A binder for this site on the BLUF domain-containing protein from Salinicola faces a mixed chemical problem: an exposed strand edge offers backbone hydrogen bonds, while the neighboring helix sets greasy side chains among acidic ones.

Target sequence: MPERLRKLVYLSHATLGVEMRLLLPEVEDILATSRRRNAESGVTGALMFNHGYFAQVLEGRQDALEATFERIQMDERHDHVSILAYDIVPRRVFESWSMGWVGNDDGQTAGTFAGLTERVDRQTRELAGERIYSLLCRRMHDGGA

Starting minibinder: MRRRDDENAAATIRLALLLYDSLRRRGIDVTLNIFLNEDAIEITAYKGGRVRTHTFFFRSRRR

The two are predicted to dock like this:
Amino acid sequence: MPERLRKLVYLSHATLGVEMRLLLPEVEDILATSRRRNAESGVTGALMFNHGYFAQVLEGRQDALEATFERIQMDERHDHVSILAYDIVPRRVFESWSMGWVGNDDGQTAGTFAGLTERVDRQTRELAGERIYSLLCRRMHDGGA
Amino acid sequence: MRRRDDENAAATIRLALLLYDSLRRRGIDVTLNIFLNEDAIEITAYKGGRVRTHTFFFRSRRR
Repeated sequence: MPERLRKLVYLSHATLGVEMRLLLPEVEDILATSRRRNAESGVTGALMFNHGYFAQVLEGRQDALEATFERIQMDERHDHVSILAYDIVPRRVFESWSMGWVGNDDGQTAGTFAGLTERVDRQTRELAGERIYSLLCRRMHDGGA
Repeated sequence: MRRRDDENAAATIRLALLLYDSLRRRGIDVTLNIFLNEDAIEITAYKGGRVRTHTFFFRSRRR
């Protein structure tokens, strides 16, 4: 029987520093590997790096997401990985992208991410996951609304 | 209690346990802590003198 579609939302702290220009080769490697492996496993999503933080949404069947995320969690280019949501969803919102890139933001999201690296109450964590999901979705579809 | 929320919480807990098992199978020293007041599971891995933390937030049933 068909497995349900899930989204996985996480935030992490990059170990590579905060400046995008110095990180581009590493980010390009992450994207190339993710796009290849995601296409092979039916995973879609988007990745954002902003001011020292990675934020990512992944979509797919549960077994594919679990295998993909194991690899992601072993990657030493980030740490302090916080899984904010792993929820059943009715449809993909990043279907066109094996891994979309929501690159440099003018710092408007930096404060949002920084507040999320600490353990906070349940309501704040739930809102953070929804905000990241909505932000990445908007950026991939609207191109900067 | 929402049935979808329980199912998602169970899946998140399973994701954390899968990571724990994977790290142990690789010979990595790992601890797992549950913080029920914060609806979180924290997995701490010790490798090569480094400490890496993974935190899994889940929605608990209303109490």

Nothing here comes from an experiment; structures and binding outcomes alike are computed. Each round makes substitutions in the template, meaning the best binder so far.

## Round 1

Binder E42 forms a salt bridge with target R119. What does E to D at position 42 do to affinity?

It leaves predicted affinity about the same, and the template stands. The shorter acid loses the bridge, which therefore seems dispensable.

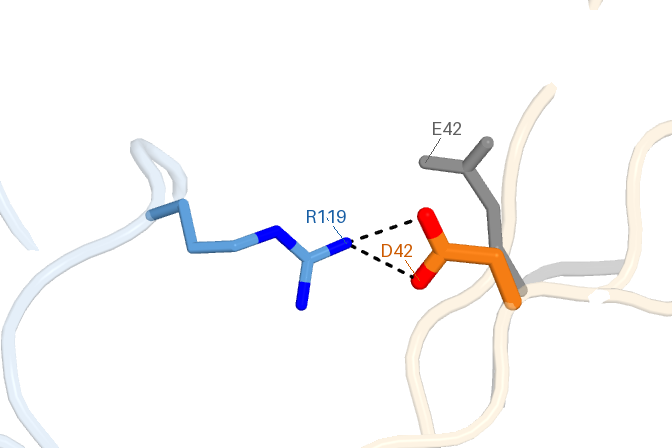
E to D at position 42 beside target R119, with the old side chain gray, the new one orange and the target blue. The close-ups each come from a single predicted structure, whose polar contacts are dashed; a bond that most other predictions lack is treated as absent in the text.

## Round 2

Binder R14 pairs with target E66. Could R to G at position 14 cost the binder some grip?

No, the modelled grip tightens, and G14 enters the template. Glycine makes no steady target contact, though binder L19 now meets target F69. Removing a long side chain may let the helix settle differently.

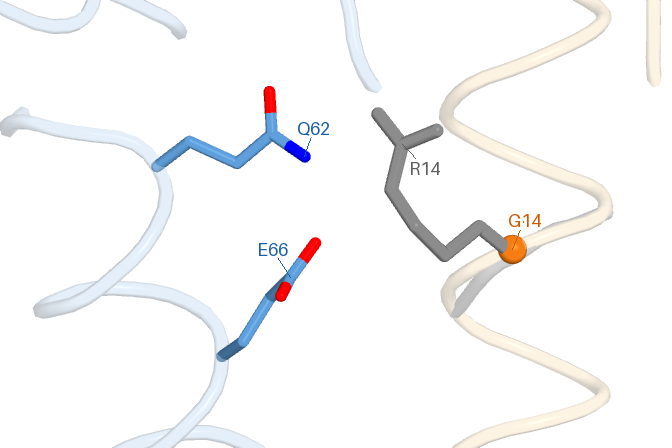
R to G at position 14, near target Q62 and E66.

## Round 3

Binder F57 pairs backbones with target I83 and rests against target L84 and R125. Does F to Y at position 57 make binding tighter or looser?

Neither, by prediction, so F57 stays. Tyrosine keeps those contacts, reaches target R119 and hydrogen-bonds to the target E118 backbone, perhaps merely replacing a bond to water.

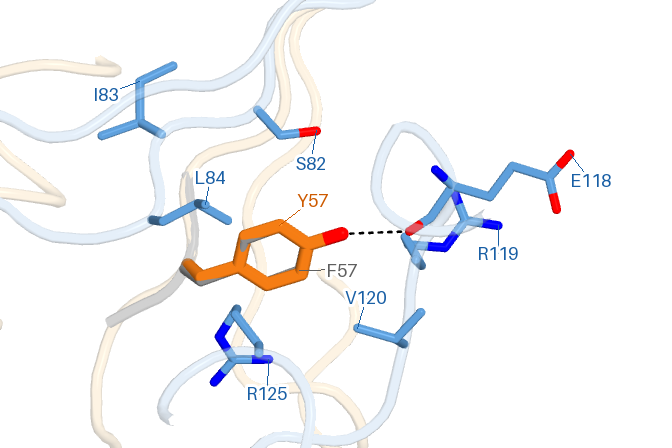
F to Y at position 57, with target I83, L84, E118, R119 and R125.

## Round 4

Binder L19, on the helix, touches target F69. How should L to Y at position 19 rank against the template?

Level in predicted binding, so it is not adopted here. The ring lies against target Q73 and M74 instead, apparently an even trade.

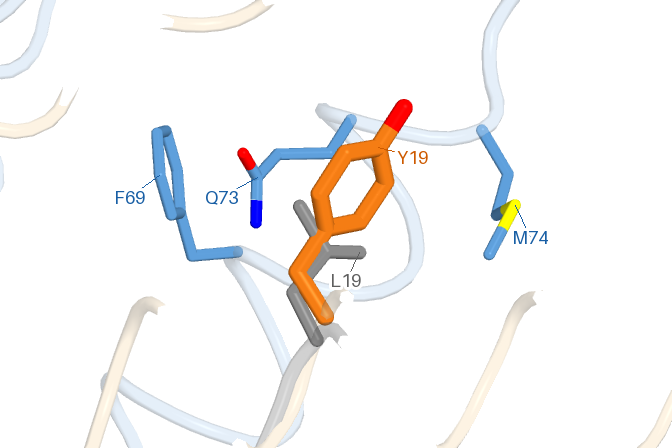
L to Y at position 19, with target F69, Q73 and M74.

## Round 5

The ring of binder F57 leans on target L84 and R125. Is F to W at position 57 an upgrade?

No, it is a computed sideways move, and F57 remains. Tryptophan has the same partners, suggesting that its extra bulk finds little to do.

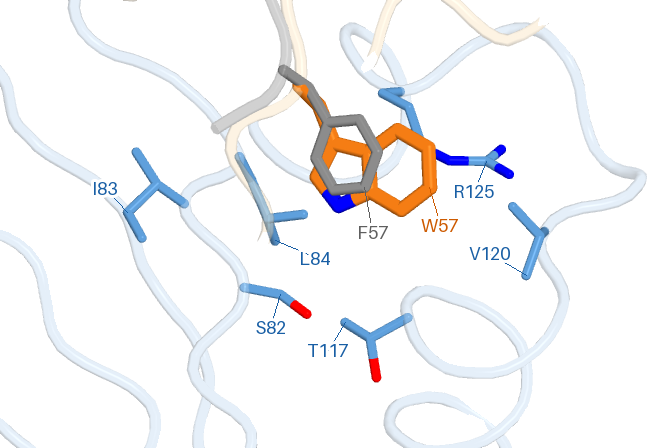
F to W at position 57, with target I83, L84 and R125.

## Round 6

Binder R62, in the tail, has no lasting target contact. Briefly: R to E at position 62 and binding?

No appreciable effect is predicted, and the template holds. Glutamate also finds no partner, which probably explains the indifference to charge.

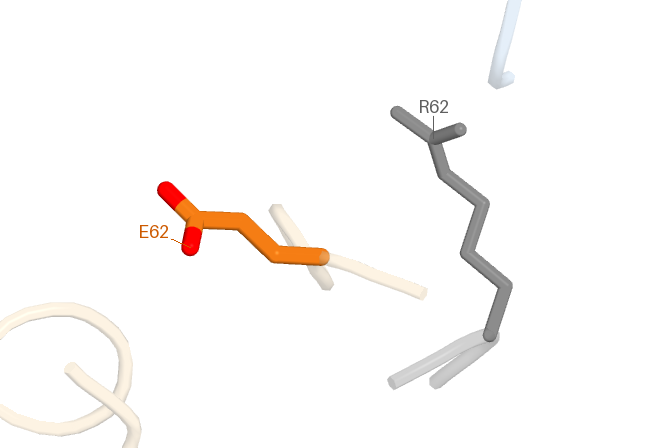
R to E at position 62, with the old binder overlaid on the new pose and no target residue close enough to draw.

## Round 7

Binder N37 sits in a loop without a steady target partner. What does N to W at position 37 do to affinity?

Computed affinity hardly moves, so N37 stays. Even this large ring fails to engage the target.

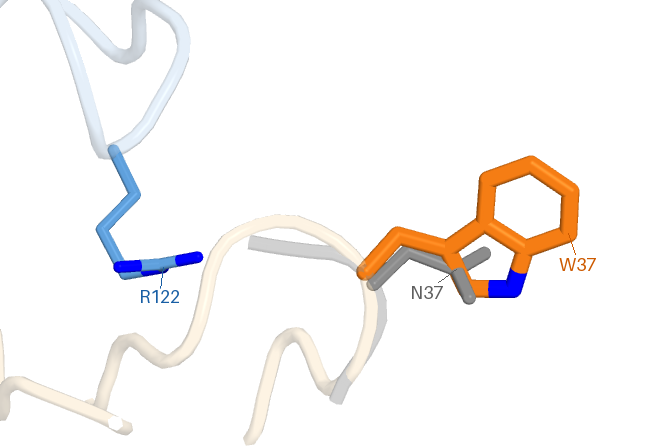
N to W at position 37, near target R122.

## Round 8

Binder F57 covers target L84 and R125 from the pairing strand. Could F to A at position 57 cost some grip?

Yes, the predicted grip loosens, and F57 is retained. Alanine preserves the backbone bond to target I83 and still touches R125, but loses L84. Covering that leucine is probably what the aromatic rings contribute.

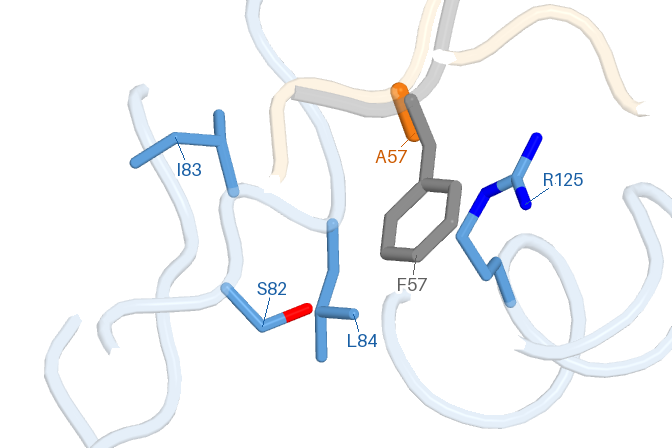
F to A at position 57, with target I83, L84 and R125.

## Round 9

Binder L19 touches target F69, binder F56 touches target F69 and I83, and binder R62 has no partner. With L to Y at position 19, F to Y at position 56 and R to P at position 62, is binding tighter or looser?

Tighter, by prediction, and all three join the template. Y19 meets target Q73 and M74, Y56 hydrogen-bonds to target Q73 while keeping I83, and P62 grazes target R122 and E126. The tyrosines may cooperate around Q73, but this round cannot apportion credit.

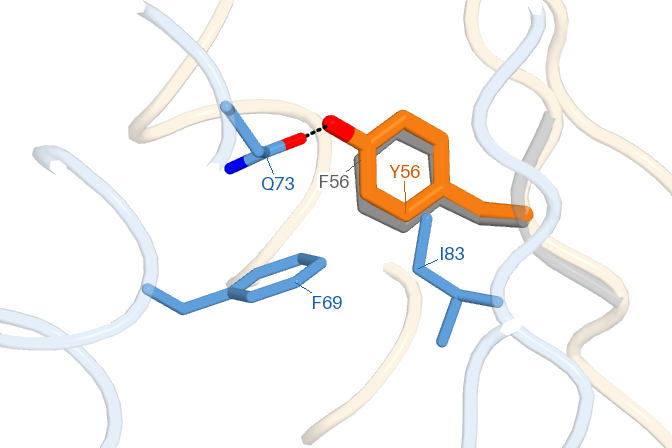
F to Y at position 56, with target F69, Q73 and I83.

## Round 10

Binder G14 makes no steady target contact. How should G to R at position 14 rank?

Below the template in modelled binding, so G14 stays. Arginine regains its salt bridge with target E66, and the contacts do not explain the decline.

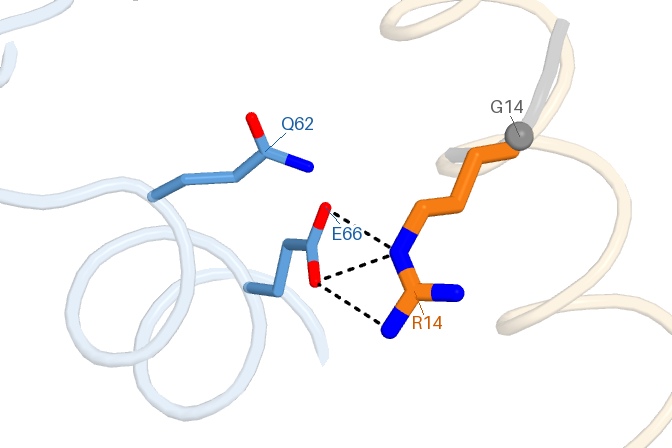
G to R at position 14, near target Q62 and E66.

## Round 11

Binder H54, on the pairing strand, touches target Q73 and V81 and hydrogen-bonds to Q73. Is H to F at position 54 an upgrade?

Yes, a predicted upgrade, and F54 is carried forward. It keeps both neighbors without the hydrogen bond, while binder Y19 gains contact with target E70 and a bond to the Q73 backbone. A nonpolar ring plausibly suits the space beside valine better.

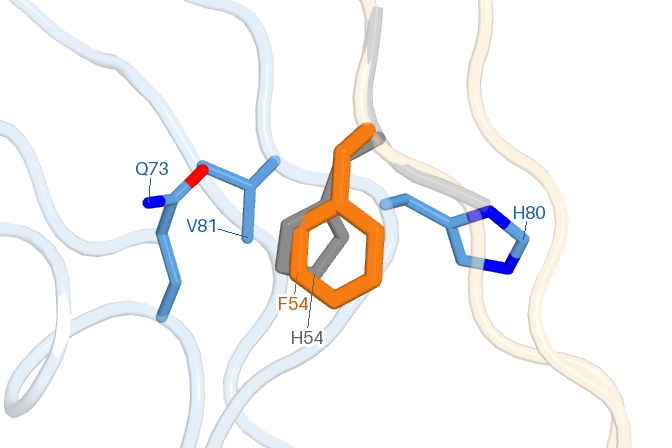
H to F at position 54, with target Q73, H80 and V81.

## Round 12

Binder Y19 spans target E70, Q73 and M74 and bonds to the Q73 backbone. Briefly: Y to L at position 19 and binding?

It impairs predicted binding, so Y19 remains. Leucine keeps only a touch on target Q73. Since tyrosine is neutral in round 4, its value seems to depend on its surroundings, possibly binder F54 and Y56.

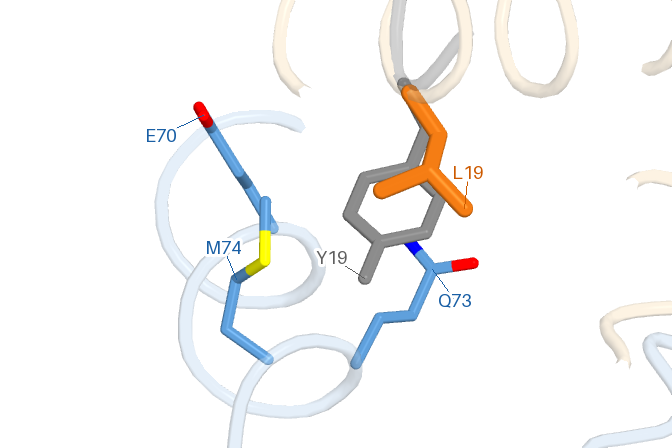
Y to L at position 19, with target E70, Q73 and M74.

## Round 13

Binder G14 still lacks a partner in the template that now carries F54. What does G to R at position 14 do to affinity here?

It leaves computed affinity about where it is, and G14 stays. The bridge to target E66 returns, again without benefit; arginine's penalty apparently varies with context.

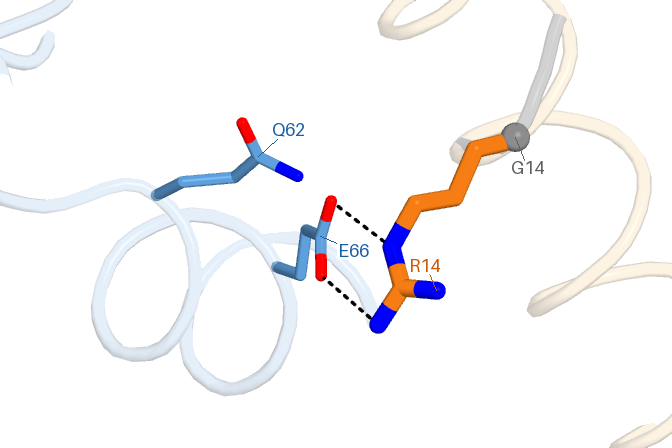
G to R at position 14, beside target Q62 and E66.

## Round 14

Binder L15 nestles among target E66, F69 and Y86. Binder F54 touches target Q73 and V81, and binder Y56 engages target Q73 and I83. Could L to I at position 15, F to M at position 54 and Y to T at position 56 cost some grip?

Yes, the modelled grip loosens greatly, and none is kept. I15 and M54 retain their predecessors' neighbors, but binder T56 and Y19 are left without hydrogen bonds to target Q73. Dismantling the aromatic cluster is a plausible cause, though no substitution is tested alone.

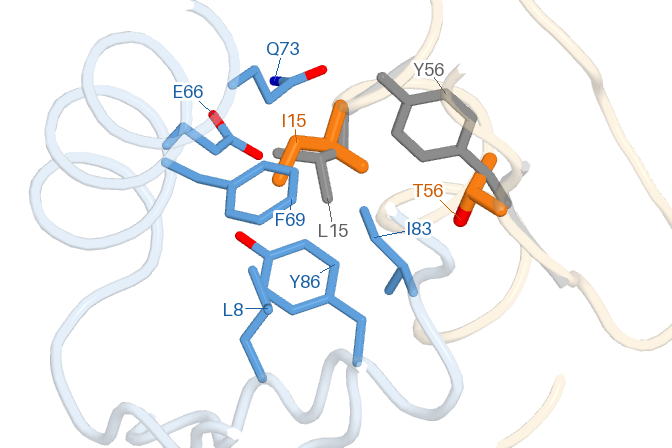
L to I at position 15 and Y to T at position 56, with target E66, F69, Q73, I83 and Y86.

## Round 15

Binder F57 still lies against target L84 and R125. Does F to Y at position 57 make this template bind more tightly or more loosely?

Neither; it is expected to bind about as well, and F57 stays. Tyrosine makes the same contacts, so its hydroxyl appears superfluous.

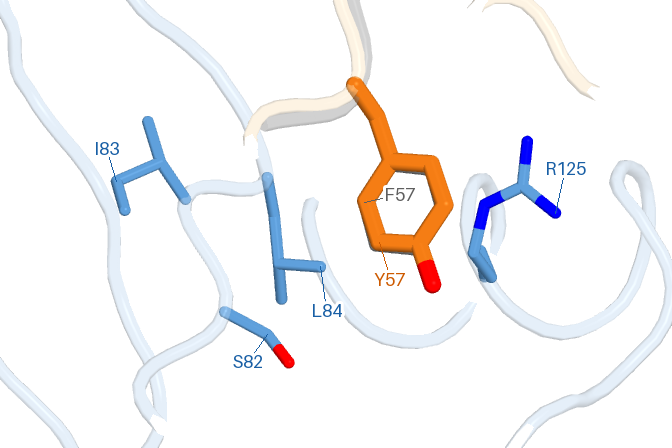
F to Y at position 57, with target I83, L84 and R125.

## Round 16

Binder S22, on the helix, hydrogen-bonds to target E70. How should S to A at position 22 rank?

Level in predicted binding, leaving the template unchanged. Alanine simply rests against target E70, suggesting that the hydrogen bond is replaceable.

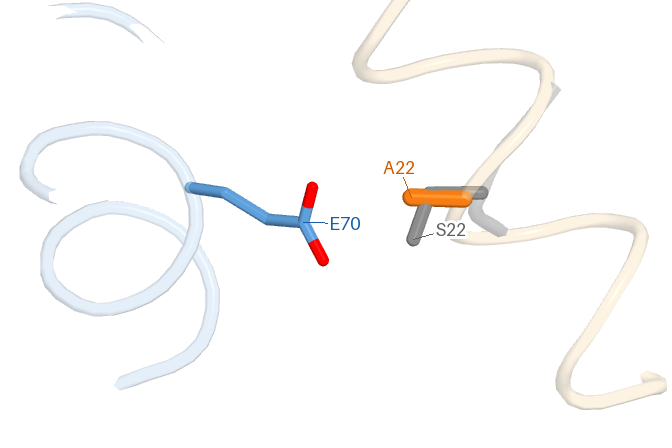
S to A at position 22, beside target E70.

## Round 17

Binder R4, early in the helix, leans on target I88. Is R to E at position 4 an upgrade?

No, the prediction is a sideways move, and arginine stays. Glutamate only brushes target I88, so this peripheral contact probably matters little.

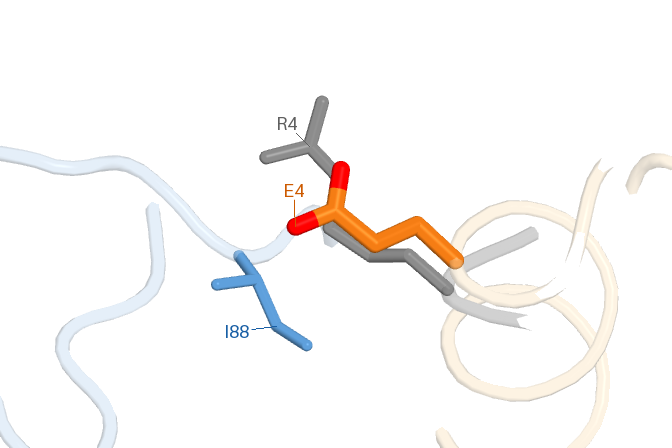
R to E at position 4, beside target I88.

## Round 18

Binder R4 touches target I88, binder N8 hydrogen-bonds to target R6, D87 and the I88 backbone, and binder L15 meets target E66, F69 and Y86. Briefly: R to K at position 4, N to G at position 8, L to V at position 15, and binding?

Together they severely impair predicted binding, and the template stands. K4 has no steady partner and G8 merely skims target Y86, while V15 keeps leucine's neighbors and adds target I83. Losing asparagine's hydrogen bonds may hurt, as may the poor helix-forming tendency of glycine and valine, but these effects cannot be separated.

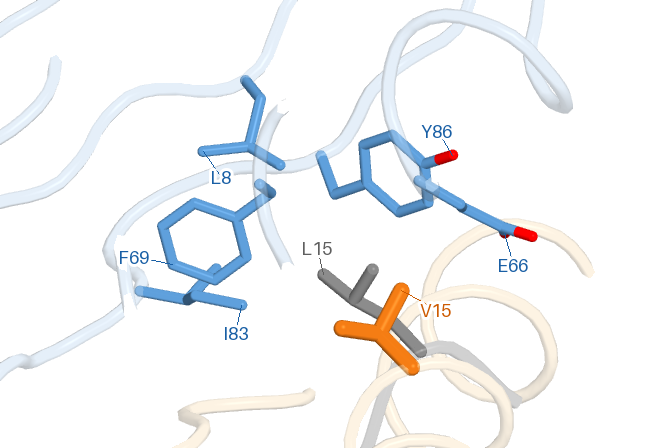
L to V at position 15, with target L8, E66, F69, I83 and Y86.

## Round 19

Binder K47, on the second strand, forms a salt bridge with target E76. What does K to Y at position 47 do to affinity?

It sharply reduces predicted affinity, so K47 stays. Tyrosine scarcely reaches target E76, and this acidic loop probably needs a positive partner.

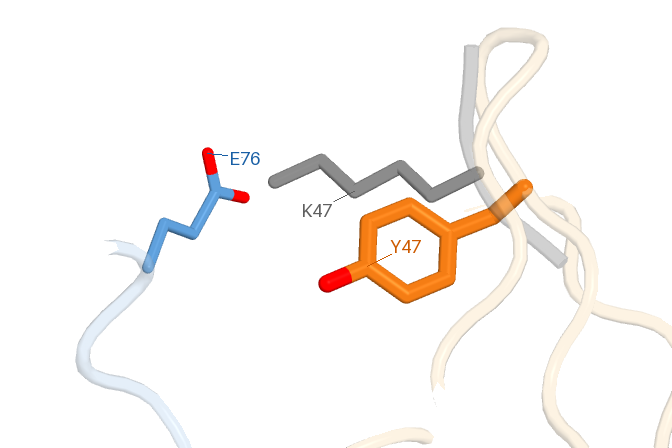
K to Y at position 47, beside target E76.

## What the predictions favor

The best design carries the substituted residues G14, Y19, F54, Y56 and P62, and is predicted to bind far better than the starting one.

Final sequence: MRRRDDENAAATIGLALLYYDSLRRRGIDVTLNIFLNEDAIEITAYKGGRVRTFTYFFRSRPR

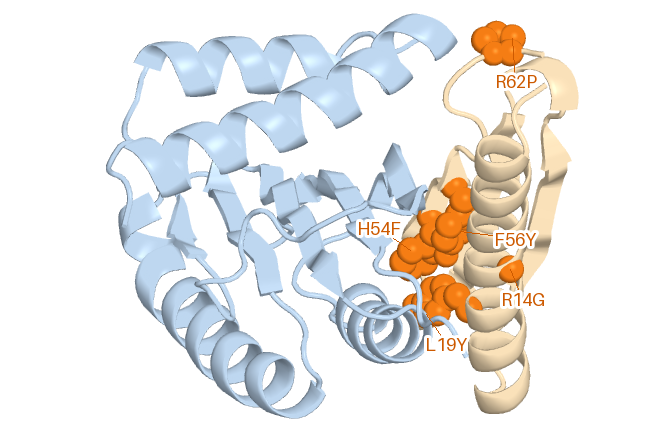
The whole final complex, with the target pale blue, the binder pale orange and the side chains that differ from the start as orange spheres.

The predictions favor a binder strand that pairs with target V81 and I83 and presents aromatic side chains. Binder F54 and Y56 join Y19 from the helix around target Q73, while F, Y or W at position 57 covers target L84. They also favor lysine at position 47, facing target E76, and glycine at position 14, where arginine's salt bridge never brings a gain. Binder N8, for hydrogen bonds, and L15, for nonpolar contact, look worth preserving, though that evidence comes from combined substitutions.

Binder positions 4, 22, 37, 42 and 62 tolerate the single substitutions tried. The changes to avoid, by prediction, are shrinking position 57 to alanine, stripping rings from the cluster around target Q73, and trading the positive charge at position 47 for a neutral ring.